# Trials on a nanobody against a CheY-like chemotaxis protein

The target is a CheY-like chemotaxis protein from Thermonema: MSSFPLYCLIDDDEISNLISATIIQKVTNAQVVTFTRASEALEYLQHTERLPDAIFLDINMPEMNGWEFLEALETLPDAIKDMLQIYMLSSSIDIEDQRKAETYKRVKGYIAKPLSPDKMMTTVASS

The starting nanobody, numbered sequentially along its chain: QVQLQESGGGLVQAGGSLRLSCAASGRTDLISNVGWFRQAPGTEREFVAAIIVRSVRTYYADSVKGRFTISIDKAKNTVYLQMNSLKPEDTAVYYCAAEVLIGYRGALLYWGQGTQVTVSS

In silico complex, binder last:
Amino acid sequence: MSSFPLYCLIDDDEISNLISATIIQKVTNAQVVTFTRASEALEYLQHTERLPDAIFLDINMPEMNGWEFLEALETLPDAIKDMLQIYMLSSSIDIEDQRKAETYKRVKGYIAKPLSPDKMMTTVASS
Amino acid sequence: QVQLQESGGGLVQAGGSLRLSCAASGRTDLISNVGWFRQAPGTEREFVAAIIVRSVRTYYADSVKGRFTISIDKAKNTVYLQMNSLKPEDTAVYYCAAEVLIGYRGALLYWGQGTQVTVSS
């Protein structure tokens, strides 16, 4: 039994991942796994023995964007997808992106980049 | 799996220089990037600089651009932070952090223990 949360970051920007992981780990004491490609994160989710307690998901990524990732999750077994909680973590402030995120049952919030300790504390408190 | 040890901190006068080292051991072949962060008492830990190991690309926080330089000696598995034109505002504990590859091209974050830098006026 793990005494710490496990969070997953998916963002094609390596430095954004490093910075965001640092903030998450500091605020929550969580272990943080990062991916720069959404397709690789999807493969991880299908094979990992421990699912992440939450996923922080960027929208704009090459190959498979954040929306395509959300669609792909819905094809996974219920045992996997019902355990996942998603927070969008994106530089987009477009109201249409925020509205679109709200249509996904598993998306629990929309966080504008950059991530900050205050934003992360708010996210943890509302979960 | 990976251990990181910072060194090179100390007391320096404003305008002076220090060079920090982050020595890595263990599965150093799996390190994908290394960053420096700092934290002063009562503040949040902040990003300072990072280097991508494979490409040797570097990134800096705006507050240190032009004064700090990050570099890597791959043969020694050591990342350096050269800090010039130091200001009292640079006073903090400096931490190195590394993202270490696991399966499926994911990475986990590892931290060093920190080294104190104090810049007196």

All structures and binding effects here are computed, not measured, so they may be mistaken.

## Trial 1: Y59S+G106S

The binder's Y59, in CDR2, rests against target I15, while G106, in CDR3, grazes target V33, T34 and F35. The predicted effect on the binder's hold: looser.

The variant has no reliable placement on the target. Lost cover over I15 or crowding at binder position 106 could be responsible.

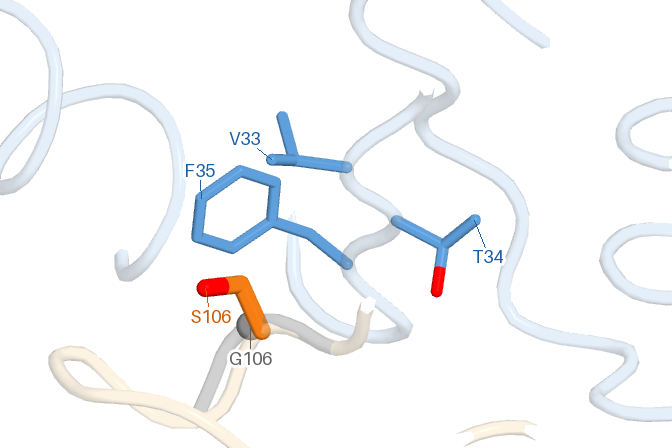
G106S near target V33, T34 and F35, with the old side chain gray, the new one orange and target residues blue. These views use one predicted model apiece and draw its polar contacts as dashes; the discussion ignores those that don't recur across predictions.

## Trial 2: Y59T+E99R+R105T

Besides Y59, this changes two CDR3 residues: E99, which contacts target L18 and hydrogen-bonds to T34, and R105, which forms a salt bridge with target E40. The combination is likely a setback.

T59 still meets target I15, R99 adds target N17, and T105 touches E40 without the salt bridge. Losing that charge pair may cost something, but the changes cannot be separated.

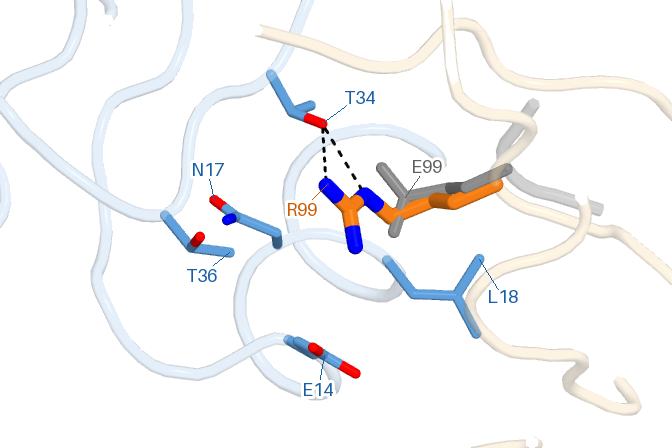
E99R among target E14, N17, L18, T34 and T36.

## Trial 3: L109K

The binder's L109, in CDR3, lies against A21 on a target helix. The computed verdict: a large loss.

No dependable pose emerges. Lysine probably brings a charge into a sheltered spot better suited to a hydrophobic side chain.

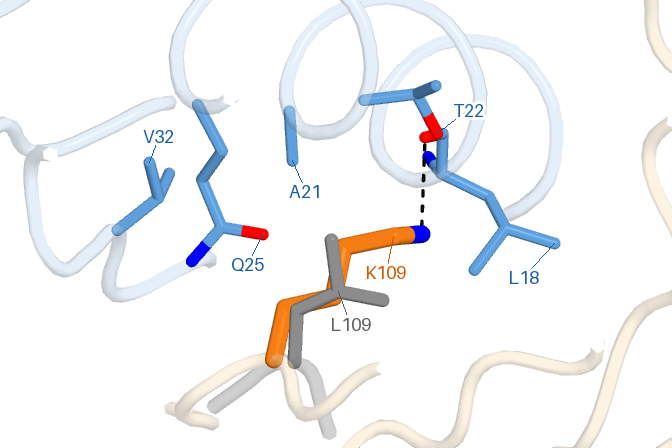
L109K beside target L18, A21, T22, Q25 and V32.

## Trial 4: G106V

The binder's G106 only brushes the target strand at V33 to F35. The binding outlook is likely strongly negative.

The model cannot place this variant convincingly. Light contact need not mean spare room: branched valine may crowd the strand or distort the CDR3 backbone.

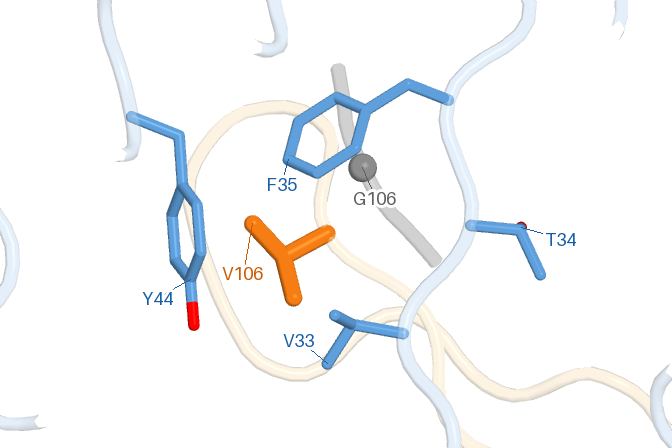
G106V beside target V33, T34, F35 and Y44.

## Trial 5: N33H+G35L+Y104P

In CDR1, N33 skims target E14 and L18, and G35 skims L18. In CDR3, Y104 lies across target E43, Y44 and H47. This binder is predicted to fall far short of the running best.

Its pose is uncertain. Proline removes a broad aromatic contact and constrains the loop, a plausible cause, though the CDR1 changes may contribute.

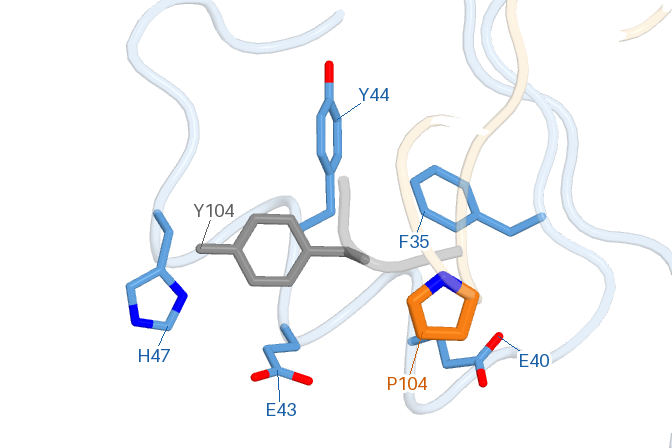
Y104P, with the variant laid onto the earlier design's pose, near target E43, Y44 and H47.

## Trial 6: G106F

An aromatic ring replaces the binder glycine bordering target V33, T34 and F35. Modelled engagement of the target wanes sharply.

No trustworthy complex forms. Phenylalanine is not branched near the backbone as valine is, so sheer bulk looks like the shared problem.

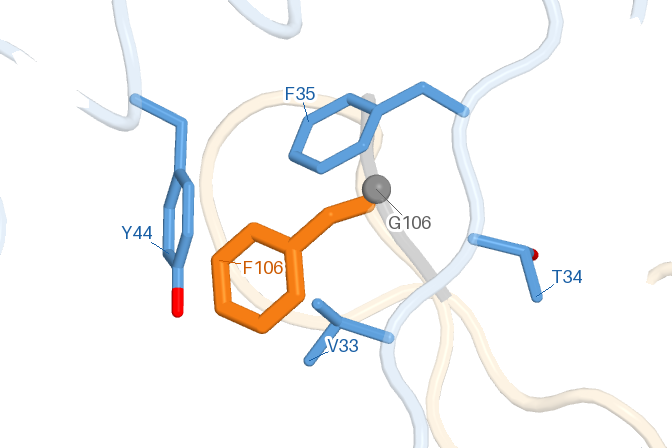
G106F near target V33, T34, F35 and Y44.

## Trial 7: N33P+G35K+G106L

All three original binder residues make only faint contact: N33 with target E14 and L18, G35 with L18, and G106 with the strand. The predicted hold: much looser.

The placement is unreliable. Leucine fits the pattern of crowding at 106, but proline or a charge near target L18 could also hurt.

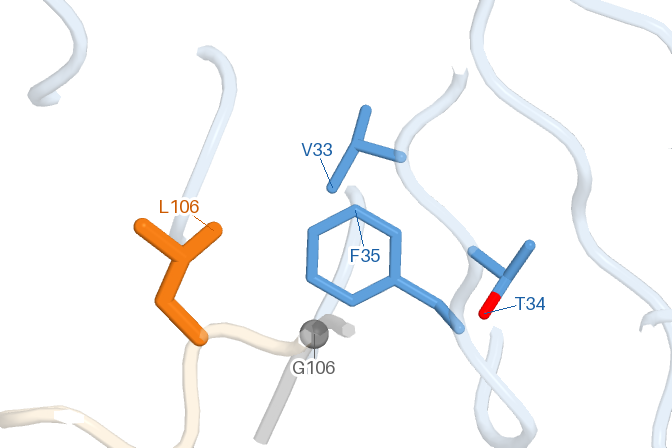
G106L, with the variant laid onto the earlier design's pose, beside target V33, T34 and F35.

## Trial 8: Y59W+L109F

Both binder side chains grow: Y59, which meets target I15, and L109, which meets target A21. The pair is likely a major setback.

The model finds no clear way to dock it. Either ring may be too large for its site, and this trial cannot say which.

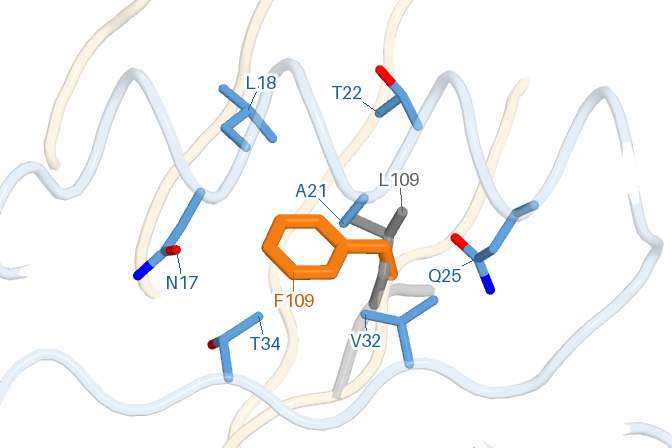
L109F among target L18, A21, T22, Q25 and V32.

## Trial 9: G106H

Histidine puts a polar ring where the binder's glycine skirts target V33 to F35. The computed verdict: a heavy loss.

Again the pose is unresolved. Polar and nonpolar rings fare alike, which points to size more than chemistry.

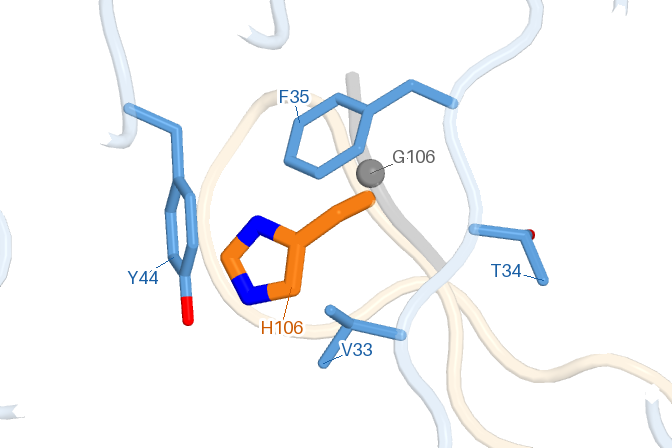
G106H beside target V33, T34, F35 and Y44.

## Trial 10: Y59E+R105K+A107P

The binder's Y59 covers target I15, R105 pairs with target E40, and A107, in CDR3, makes a backbone-to-backbone hydrogen bond with target T34. The binding outlook is likely very negative.

No credible pose results. Proline lacks a backbone NH and may disrupt the pairing with T34, while E59 could repel the target's nearby D13.

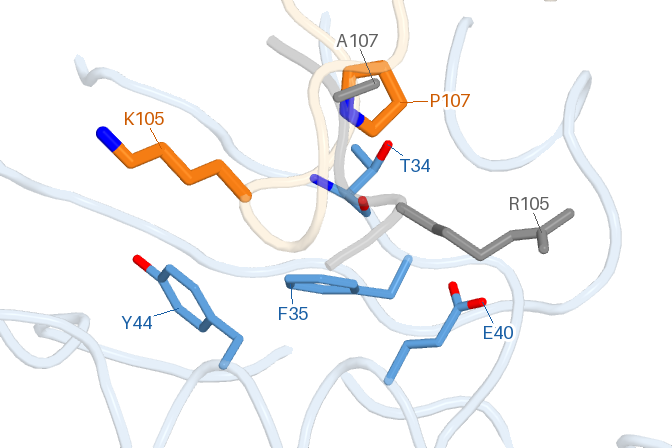
A107P and R105K near target T34, F35, E40 and Y44.

## Trial 11: G35I+R105N+A107Y

The binder's G35 hardly reaches target L18, R105 holds the salt bridge to target E40, and A107 bonds to the target's T34 backbone. This binder is predicted to perform like the running best, so the starting design stays.

I35 now presses on L18, N105 hydrogen-bonds to E40, and Y107 keeps the backbone bond. CDR3 gains hydrogen bonds to target V32 and H47, but E99 loses its bond to T34 and CDR2 loses contact with target E14 and I15. These shifts may cancel out.

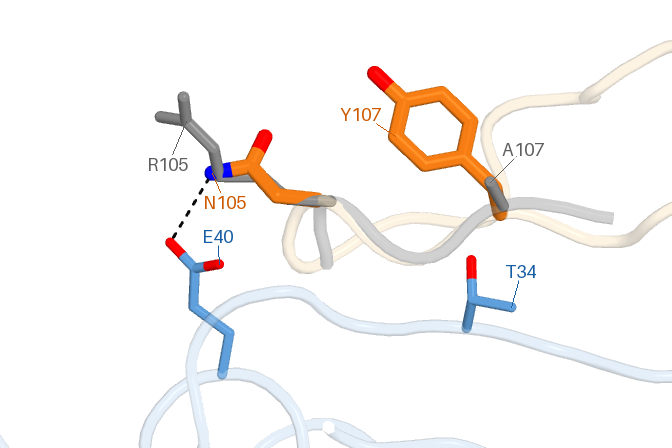
R105N and A107Y beside target T34 and E40.

## Trial 12: Y59R

Only the CDR2 tyrosine resting on target I15 changes. Modelled engagement intensifies, and Y59R becomes the running best.

R59 keeps the I15 contact and forms a salt bridge with target D13, while the binder's A50 also settles against I15. Arginine probably suits this spot because its long stem covers the hydrophobic residue while its charged tip reaches the acidic one.

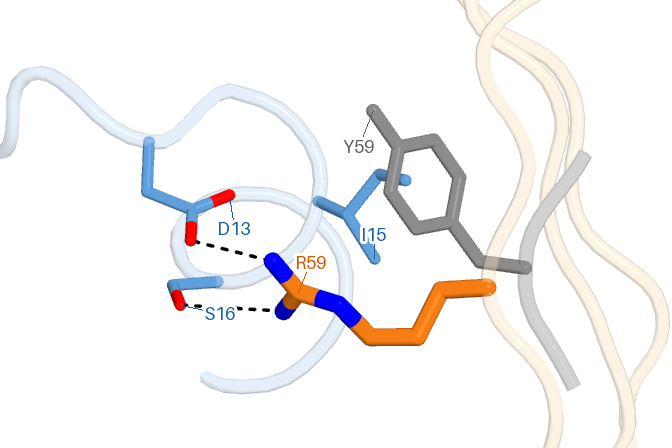
Y59R with target D13, I15 and S16.

## Trial 13: R59Y+A107L

The binder's R59 engages target D13 and I15, and A107 pairs with the target's T34 backbone. The predicted hold: looser.

L107 keeps the backbone bond, but Y59 has no salt bridge. The binder's A50 and I52 lose their contacts, and its framework R45 sits near the like-charged target K26. Given trial 12, the reversion probably explains at least part of the loss.

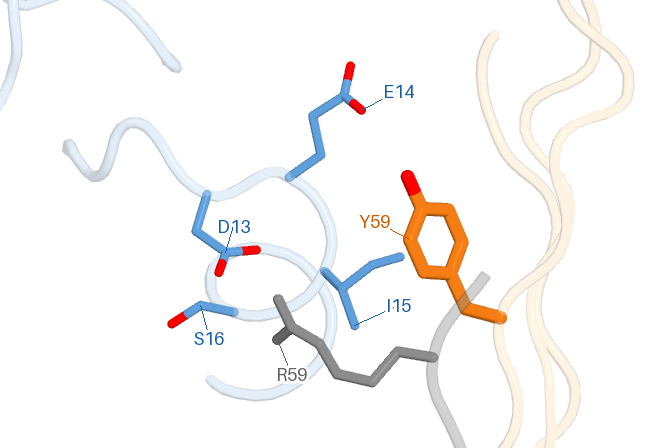
R59Y near target D13, E14, I15 and S16.

## Trial 14: G106A

A methyl group is added to the binder glycine that grazes target V33 to F35. G106A is likely a wash, and it is not carried forward.

A106 nestles against target F35 without a clear benefit. Alanine seems to be about as much as this position accommodates.

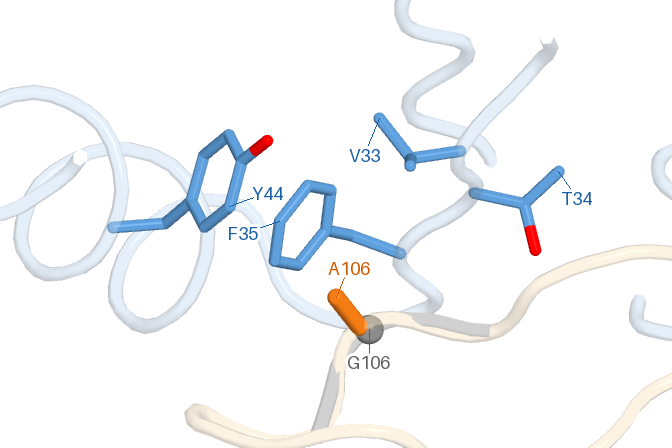
G106A beside target V33, T34, F35 and Y44.

## Trial 15: L108Y

The binder's L108, in CDR3, sits against Q31 and V33 on the target strand. The computed verdict: a loss.

Y108 keeps those contacts and also reaches target V32. The contacts do not explain the result, which shows that touching more residues need not help.

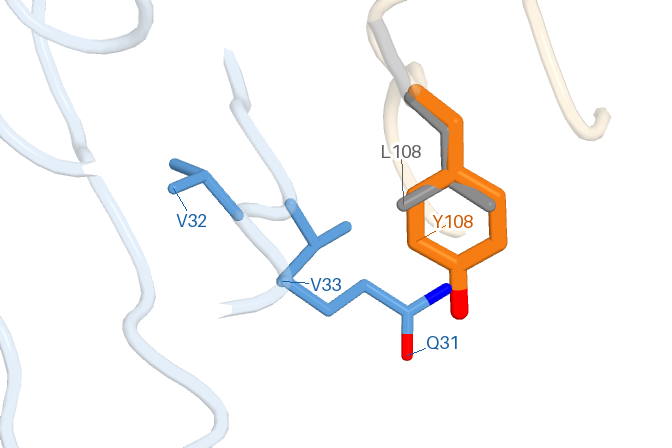
L108Y against target Q31, V32 and V33.

## Trial 16: S32R+R105G+A107S

The binder's S32, in CDR1, just reaches target E14. R105 pairs with target E40, and A107 with the target's T34 backbone. The binding outlook is likely positive, and all three changes join the running best.

R32 hydrogen-bonds to target T36, S107 preserves the backbone bond, and G105 retains only faint contacts. The E40 salt bridge therefore looks dispensable, which weakens it as the explanation for trial 2. The new CDR1 contact or a more flexible CDR3 may account for the gain.

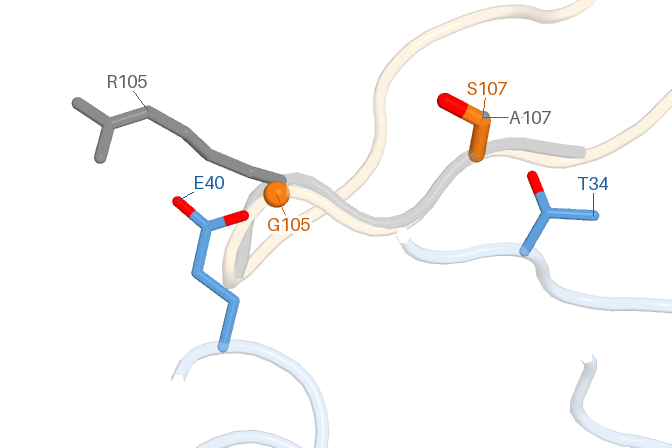
R105G and A107S near target T34 and E40.

## Trial 17: R57S+E99L

The binder's R57, in CDR2, has no lasting contact with the target, while E99 touches target L18 and hydrogen-bonds to T34. This binder is predicted to outperform the running best, and both changes are kept.

S57 makes no steady contact either. L99 gives up the hydrogen bond and fits against target N17, L18 and T34. The binder's N33 now meets L18 and bonds to the target's E14 backbone. Replacing a charge beside L18 with a hydrophobic group is a plausible reason, though neither change is tested alone.

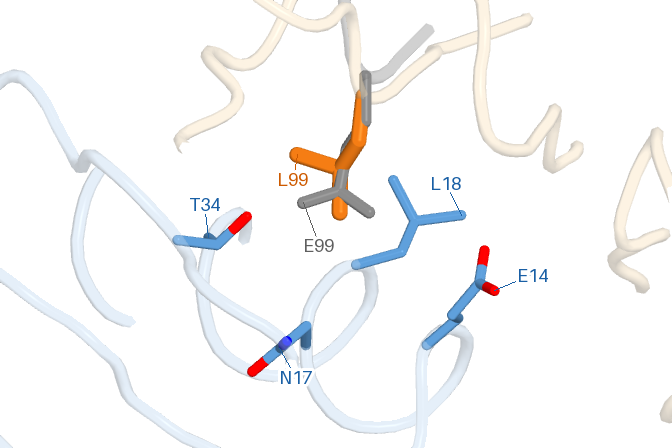
E99L among target E14, N17, L18 and T34.

## Trial 18: R32S+R59Y

In the running best, R32 now forms a salt bridge with target E14, and R59 engages target D13 and I15 and hydrogen-bonds to S16. With both reverted, modelled engagement wanes, so the arginines stay.

S32 scarcely meets E14, and Y59 retains only I15. The binder's N33, A50 and L99 also lose contacts, and its R45 again approaches target K26. The arginines likely help seat the binder, although R32's share is not isolated.

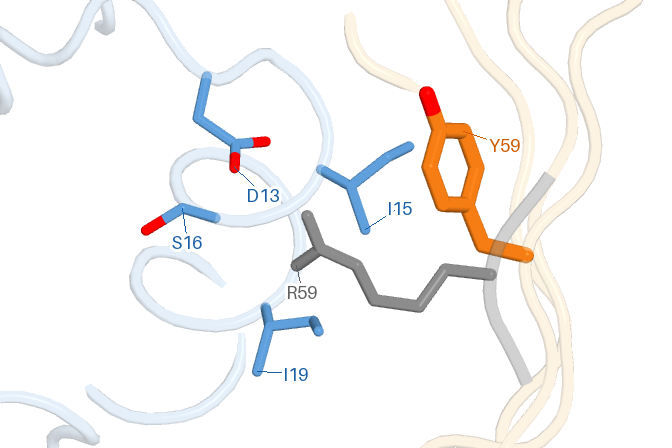
R59Y beside target D13, I15, S16 and I19.

## The overall best design

The best design comes from trial 17 and carries S32R+R57S+Y59R+E99L+R105G+A107S. It is predicted to bind far better than the start, with a confidently modelled interface.

Its sequence: QVQLQESGGGLVQAGGSLRLSCAASGRTDLIRNVGWFRQAPGTEREFVAAIIVRSVSTRYADSVKGRFTISIDKAKNTVYLQMNSLKPEDTAVYYCAALVLIGYGGSLLYWGQGTQVTVSS

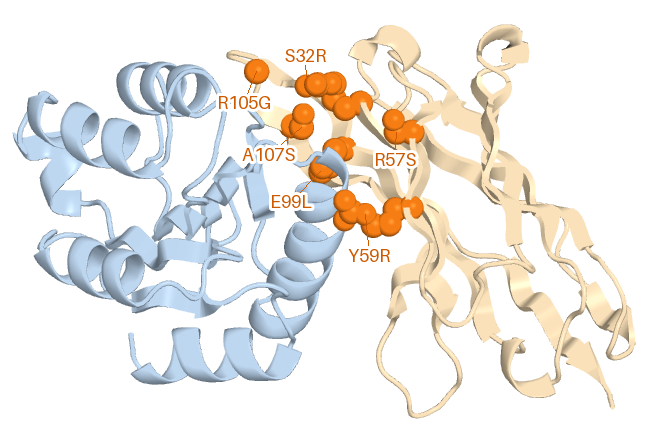
The whole final complex, with the target pale blue, the binder pale orange and the side chains that differ from the start as orange spheres.

## What this target wants from a binder

The predictions favor positive charge facing the target's acidic D13 and E14. Arginine at binder position 59 has the clearest support, and R32 appears to complement it.

Along the target helix from I15 to Q25, they favor mostly hydrophobic side chains: the binder's A50 and I52 at I15, L99 at L18, and L109 at A21. Framework F37, F47 and W111 complete that surface, with W111 also hydrogen-bonding to Q25.

At the target strand, the favored designs keep the backbone bond from binder position 107 to T34, which alanine, serine, leucine and tyrosine all permit. They also keep leucine at 108, glycine or alanine at 106, and Y104 against the target's E43, Y44 and H47. Position 105 does not appear to need a charge.

The predictions disfavor bulk at binder position 106, lysine at 109 and tyrosine at 108. Proline at 33, 104 or 107 and larger rings at 59 or 109 are also suspect, though each appears only alongside other changes.